# A nanobody against a Streptomyces MarR family regulator

The target is a MarR family winged helix-turn-helix transcriptional regulator from Streptomyces.

Target sequence: MEPGGLAAEWRPRFLRISQAMRRDTQGLAVTITQGAVLSLLRGGPRSVGELARAEGIRPPSMTQIINRMVELGWVARSGPAVRGSHVEITELGNKVWADVTRERVALLAERMDALSDGDRRTLRAALPVLDKLFGPPIS

Starting nanobody, numbered sequentially along the chain: QVQLQESGGGLVQPGGSLRLSCAASGTTSKLAAAGWYRQAPGKERELVASIGIDVGIYYAESVEGRFTISRDNVKNTLYLQMNSLKPEDTAMYYCRDFRYGSWGQGTQVTVSS

Predicted starting complex, target first:
Amino acid sequence: MEPGGLAAEWRPRFLRISQAMRRDTQGLAVTITQGAVLSLLRGGPRSVGELARAEGIRPPSMTQIINRMVELGWVARSGPAVRGSHVEITELGNKVWADVTRERVALLAERMDALSDGDRRTLRAALPVLDKLFGPPIS
Amino acid sequence: QVQLQESGGGLVQPGGSLRLSCAASGTTSKLAAAGWYRQAPGKERELVASIGIDVGIYYAESVEGRFTISRDNVKNTLYLQMNSLKPEDTAMYYCRDFRYGSWGQGTQVTVSS
């Protein structure tokens, strides 16, 4: 199978997945971007620039997201350096991350309830391939 | 850009109470989201309680019901009321501002067993 043909089949499915995840999380107190930032910070402190690059957004936009997360008490800046300050997750941020993760897993599990055991095995077998495509999972 | 000074620590018997204060000063800063941390000998520093600007208060499970965090916006001071103290509460207690990442120098709380 040609890579271009498979990519063409995948694109509309990615769009549908993105749409479904957005709808499923609309009622949660944590946005998708905030959740991703918390996940990255579980691996240790990061600069705003590192977070912006990882999320594919511009640094000023990430700064505003971080400022809001600081106000919520989910993250804290590491020190009073003029520039290059790192952001770190607080214990409250870890609790928020755990609650959101549990809810998102539960929503996915609810969708998977309609699948056969065969379908679930097929999805599990695809996970290493997704890791090859996109790198290791975040969490 | 903000300086933090803790006070109110000391030696207390189990079951006793202490009130910690954290006075914030600086050119323009008021405390916003902030928290109290503690570090016992040989342990990592841990968040004990925090208070946000427009979100409620967080307590670690180990202190919930015994400790109360509050803020006086006029005095620009953060408080930690600690009741029913236990030997495991023995630690150096630090105030932290989440906006600038500033830490106080700490105040020792020792609960004798």

All structures and binding effects described here were computed, and none were measured.

## CDR2 and the far end of CDR3

The first mutant combined D54Y and G101N and came out far behind the starting design in the prediction. The binder's Asp54, in CDR2, had formed a salt bridge with target Arg68, while Gly101, in CDR3, had grazed the target's Arg77, Ser78 and Gly79. The mutant had no reliable pose, and either mutation could have been responsible.

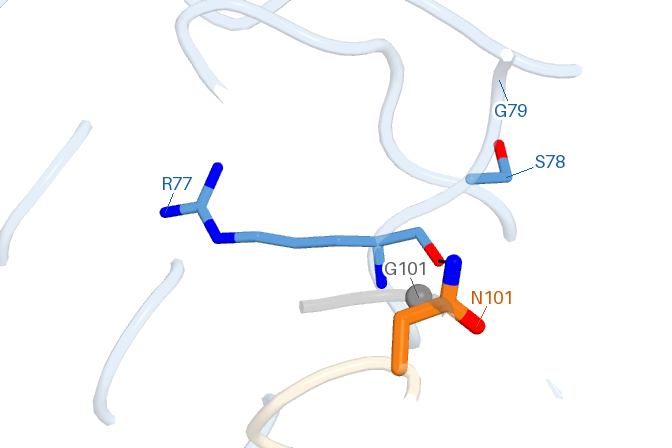
G101N beside target Arg77, Ser78 and Gly79, with the old side chain gray, the new one orange and target residues blue. Only one of the repeated predictions is pictured each time, with dashes for its possible hydrogen bonds; the text follows the consensus of the predictions, so the two can differ.

G101P finished about level with the baseline, which was still the starting design. The compact proline ring rested against target Ser78 and Gly84, but that extra contact brought no predicted gain.

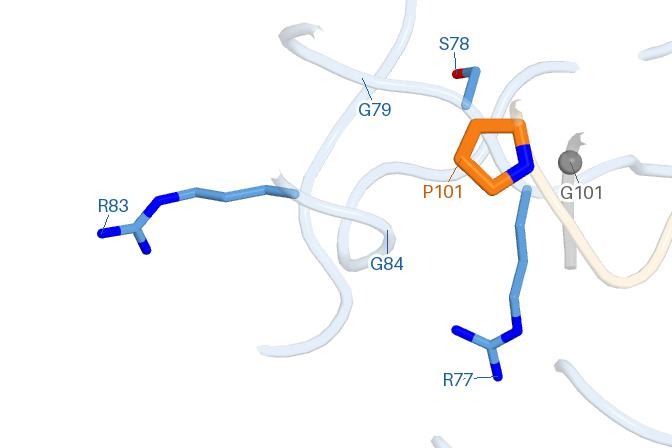
G101P with target Arg77, Ser78, Gly79, Arg83 and Gly84.

Pairing Y58F with G101F put the design far behind in the prediction. The binder's Tyr58, in CDR2, had lain against target Leu92. This mutant removed its hydroxyl and put a large ring in place of Gly101, and no convincing pose remained to separate the two effects.

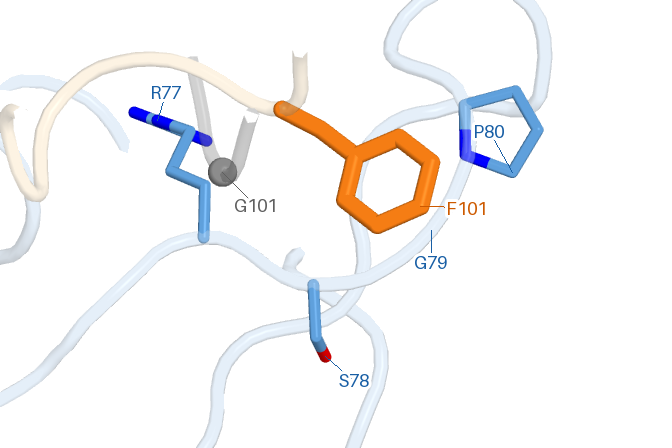
G101F with target Arg77, Ser78, Gly79 and Pro80.

S50G also came out far behind. The binder's Ser50, in CDR2, had only brushed target Leu92, too little contact to explain the loss of a reliable pose. Glycine may have loosened the strand that supports the loop.

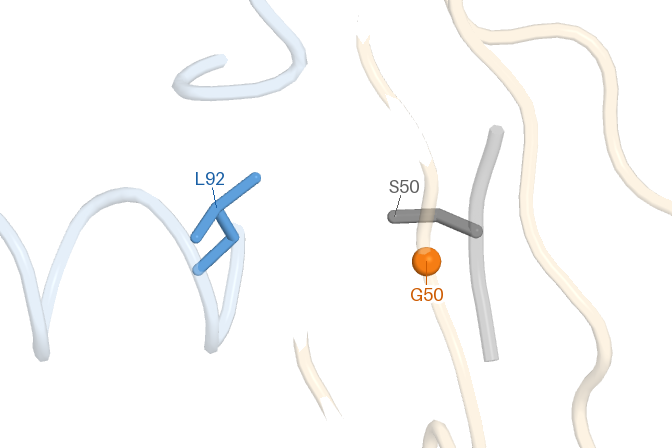
S50G with target Leu92.

With D54E, the prediction hardly moved. Glutamate kept the negative charge but made no lasting target contact, so the binder's salt bridge to target Arg68 appeared dispensable.

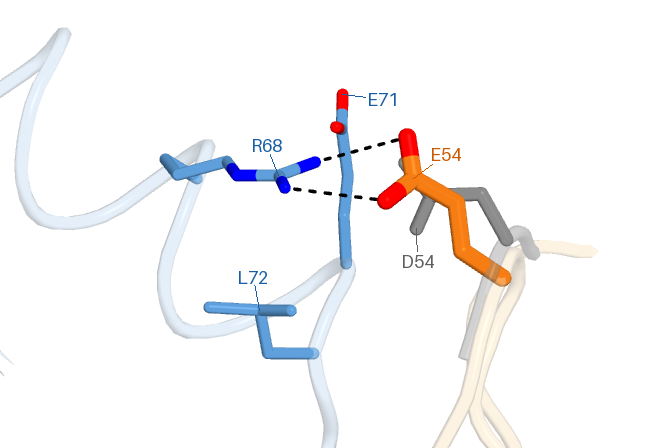
D54E with target Arg68, Glu71 and Leu72.

G101Y landed far behind the baseline, without a dependable pose. Since glycine and proline were both tolerated, the space beside the target's Arg77 to Gly79 probably suits a compact residue and cannot take an aromatic ring.

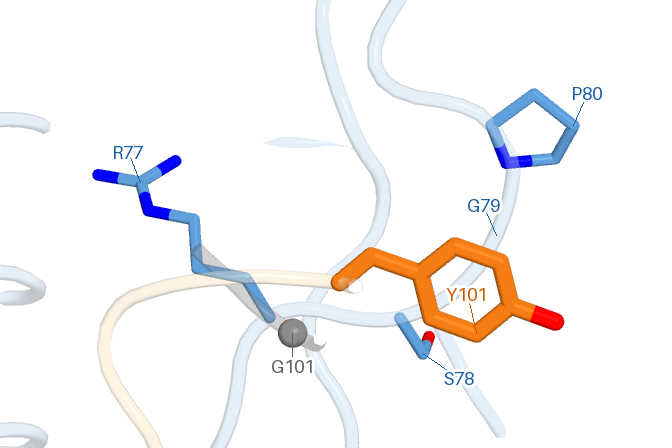
G101Y with target Arg77, Ser78, Gly79 and Pro80.

## Around the target's Glu71 and Arg77

I53K came out ahead in the prediction and became the baseline. The binder's Ile53, in CDR2, had simply leaned on Glu71, in a target helix. Lysine kept that packing and added both a salt bridge and a backbone-to-backbone hydrogen bond with the same residue. Its long hydrocarbon stem and positive tip plausibly suit an exposed glutamate better than a purely hydrophobic side chain does.

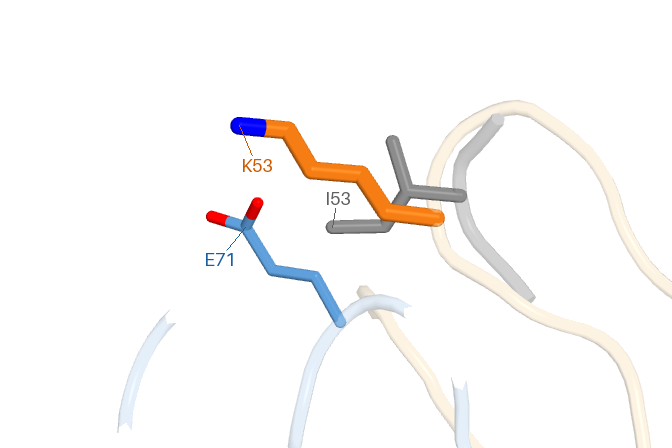
I53K with target Glu71.

F98Y ran about even with the new baseline and was not kept. In CDR3, either ring lay against target Gly73, Ala76 and Thr90, while the residue's backbone hydrogen-bonded to that of target Arg77. The hydroxyl was accommodated without finding a new partner.

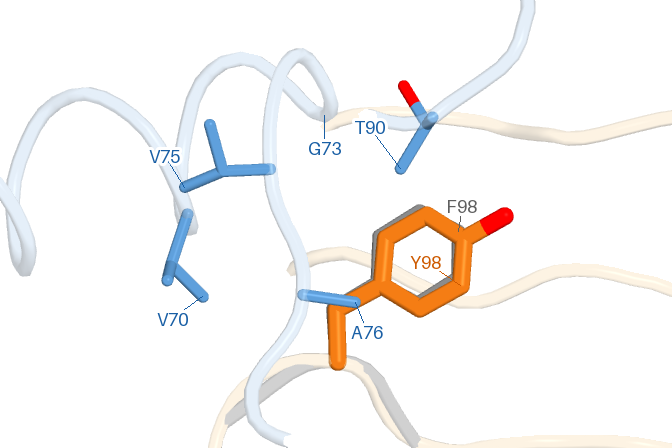
F98Y with target Val70, Gly73, Val75, Ala76 and Thr90.

The prediction placed A33G far behind. The binder's Ala33, in CDR1, had packed against target Glu71, whereas glycine made a backbone hydrogen bond with target Val70. The binder's Ala32 and Arg99 also reached Val70, and Arg99 formed a salt bridge with Glu71. These new contacts suggest that losing the methyl group shifted the fit into a less favorable arrangement.

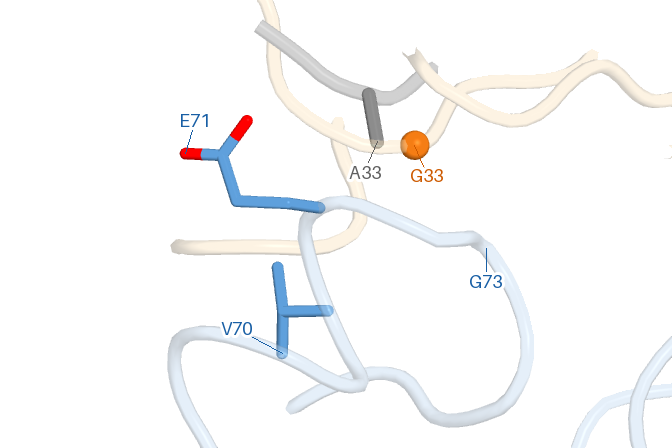
A33G with target Val70, Glu71 and Gly73.

Y100F made no real difference to the prediction. Both rings at this CDR3 position only skimmed target Arg77, Gly79 and Pro80, so the hydroxyl seemed to contribute little.

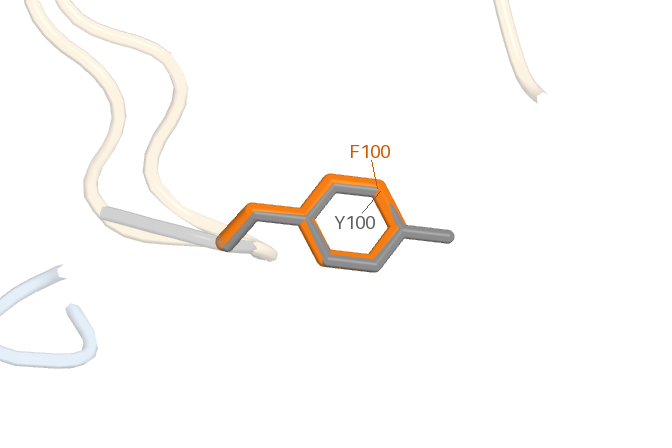
Y100F, with no target residue close enough to be drawn.

## The rings at 58 and 98 and the surrounding loops

Y58H came out behind the baseline. Like the binder's tyrosine, histidine sat against Glu91 and Leu92 in a target helix. Its smaller, more polar ring may have covered the hydrophobic leucine less well.

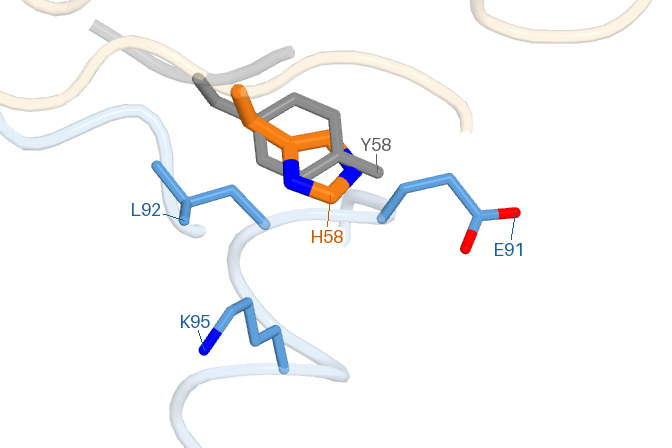
Y58H with target Glu91, Leu92 and Lys95.

A mutant carrying D54N and F98Y fell behind in the prediction. The binder's Tyr98 preserved the phenylalanine's contacts, and position 54 had no steady target partner before or after. Because F98Y alone had been neutral, D54N was the likelier cause. The negative charge may matter there, although the contacts did not show why.

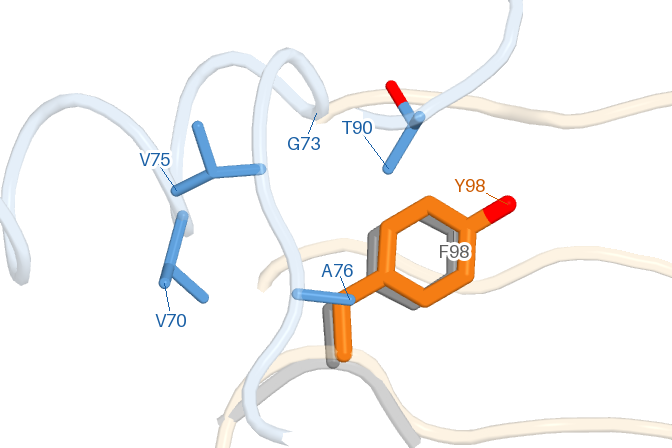
F98Y with target Val70, Gly73, Val75, Ala76 and Thr90.

A32S together with F98Y came out ahead, and both mutations joined I53K in the baseline. In CDR1, Ala32 had lacked a steady contact, while serine lightly touched target Val70 and Glu71. The binder's Tyr98 again matched the phenylalanine's contacts. The neutral result for F98Y alone pointed to the serine, or to the pairing. A small polar group may suit this edge of the helix, but such light contact explained little.

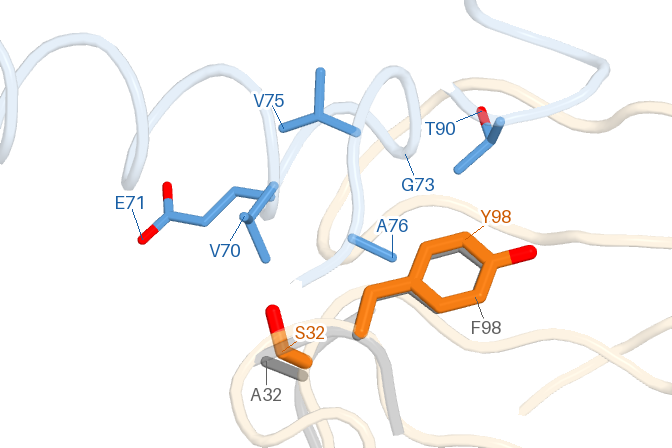
F98Y and A32S with target Val70, Glu71, Gly73, Val75, Ala76 and Thr90.

G52S with S102T ended roughly level and was left out. In CDR2, Ser52 settled against target Leu72, where glycine had only grazed Glu71 and Leu72, and the binder's Asp54 regained its salt bridge with target Arg68. In CDR3, Thr102 lost the serine's faint contact with target Pro80. The changes may have offset each other, or all been minor.

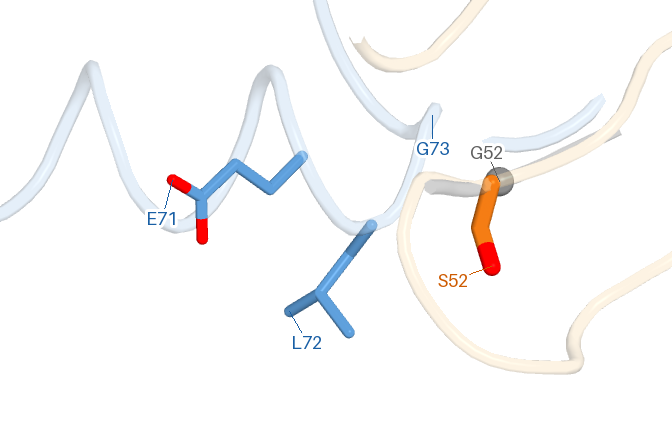
G52S with target Glu71, Leu72 and Gly73.

I57A came out ahead in the prediction and was added to the baseline. Neither side chain at this CDR2 position held a steady contact with the target. Elsewhere, the binder's Val55 now packed against target Leu72, and its Gln1 against target Pro80. The benefit was probably indirect, with the smaller residue perhaps letting the nanobody seat itself differently.

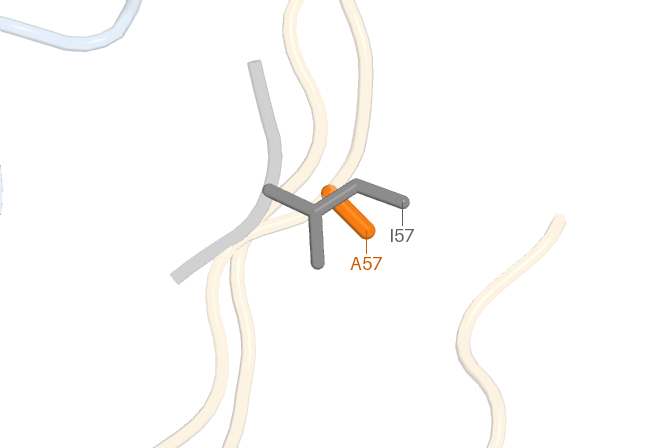
I57A, with no target residue close enough to be drawn.

## Along the target's strands and the Leu92 helix

Y98M dropped far behind in the prediction. The binder's tyrosine had covered target Gly73, Ala76 and Thr90 and made the backbone bond to Arg77, but methionine gave no credible pose. Phenylalanine and tyrosine both served here, which suggests that this patch of small residues needs a flat, rigid ring more than a flexible hydrophobic chain.

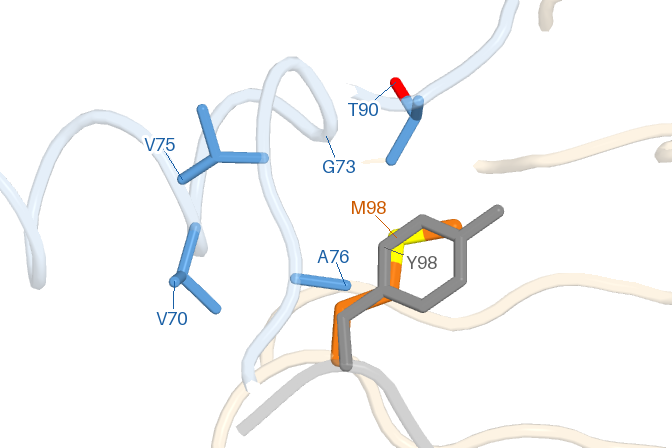
Y98M with target Val70, Gly73, Val75, Ala76 and Thr90.

Y58F, this time alone, tied with the baseline or nearly so. The binder's phenylalanine kept the tyrosine's packing against target Glu91, Leu92 and Lys95, so the six-membered ring seemed to matter more than the hydroxyl. That also made G101F the likelier cause of the earlier double mutant's setback, although the baseline had since changed.

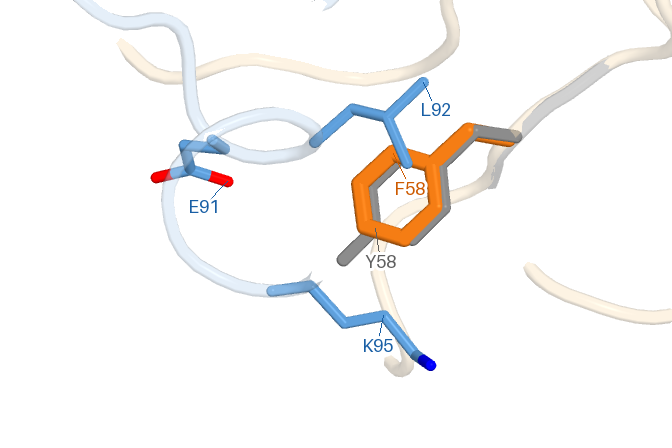
Y58F with target Glu91, Leu92 and Lys95.

R96W came out far behind in the prediction. The binder's Arg96, in CDR3, had tied into the target's strands through a hydrogen bond to the Arg77 backbone and a salt bridge with Glu88. With tryptophan, no trustworthy pose emerged. Its bulky, uncharged ring cannot form that salt bridge and may also have crowded the site.

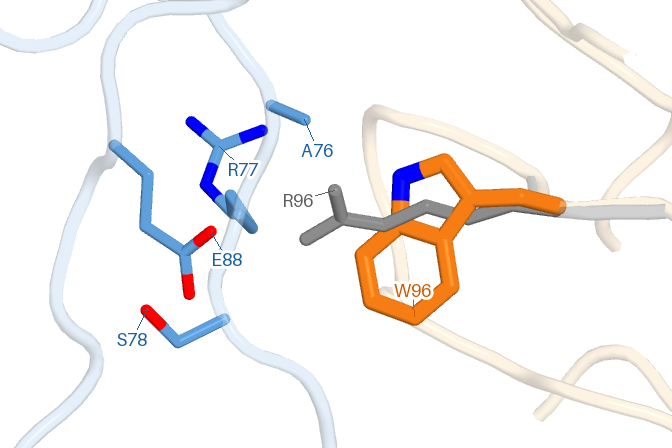
R96W laid onto the earlier design's pose, with target Ala76, Arg77, Ser78 and Glu88.

## The whole interface

The best design carried A32S, I53K, I57A and F98Y. It came out far ahead of the start in the prediction, and its modelled interface was moderately confident.

Final sequence: QVQLQESGGGLVQPGGSLRLSCAASGTTSKLSAAGWYRQAPGKERELVASIGKDVGAYYAESVEGRFTISRDNVKNTLYLQMNSLKPEDTAMYYCRDYRYGSWGQGTQVTVSS

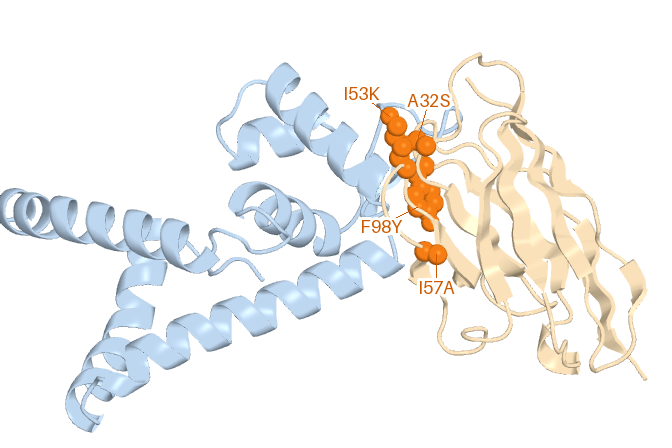
The final complex, with the target pale blue, the binder pale orange and the side chains that differ from the start as orange spheres.

The predictions favor a binder that answers two target glutamates with positive side chains: Lys53 for Glu71, and Arg96 for Glu88. The binder's Arg96, Tyr98 and Arg99 also hydrogen-bond with target Arg77, which anchors CDR3 along a strand.

Two patches favor aromatic rings, and tyrosine or phenylalanine served at both. Binder position 98 covers target Gly73, Ala76 and Thr90, while position 58 lies on target Glu91, Leu92 and Lys95. Further packing comes from the binder's Ala33 on target Glu71, Val55 on Leu72, Leu47 on Glu91 and Gln1 on Pro80.

At the binder's margins, the predictions favor alanine at 57, glycine or proline at 101 and, less certainly, serine at 32 and an acidic residue at 54. They argue against glycine at 33 or 50, histidine at 58, tryptophan at 96, methionine at 98 and a large aromatic ring at 101.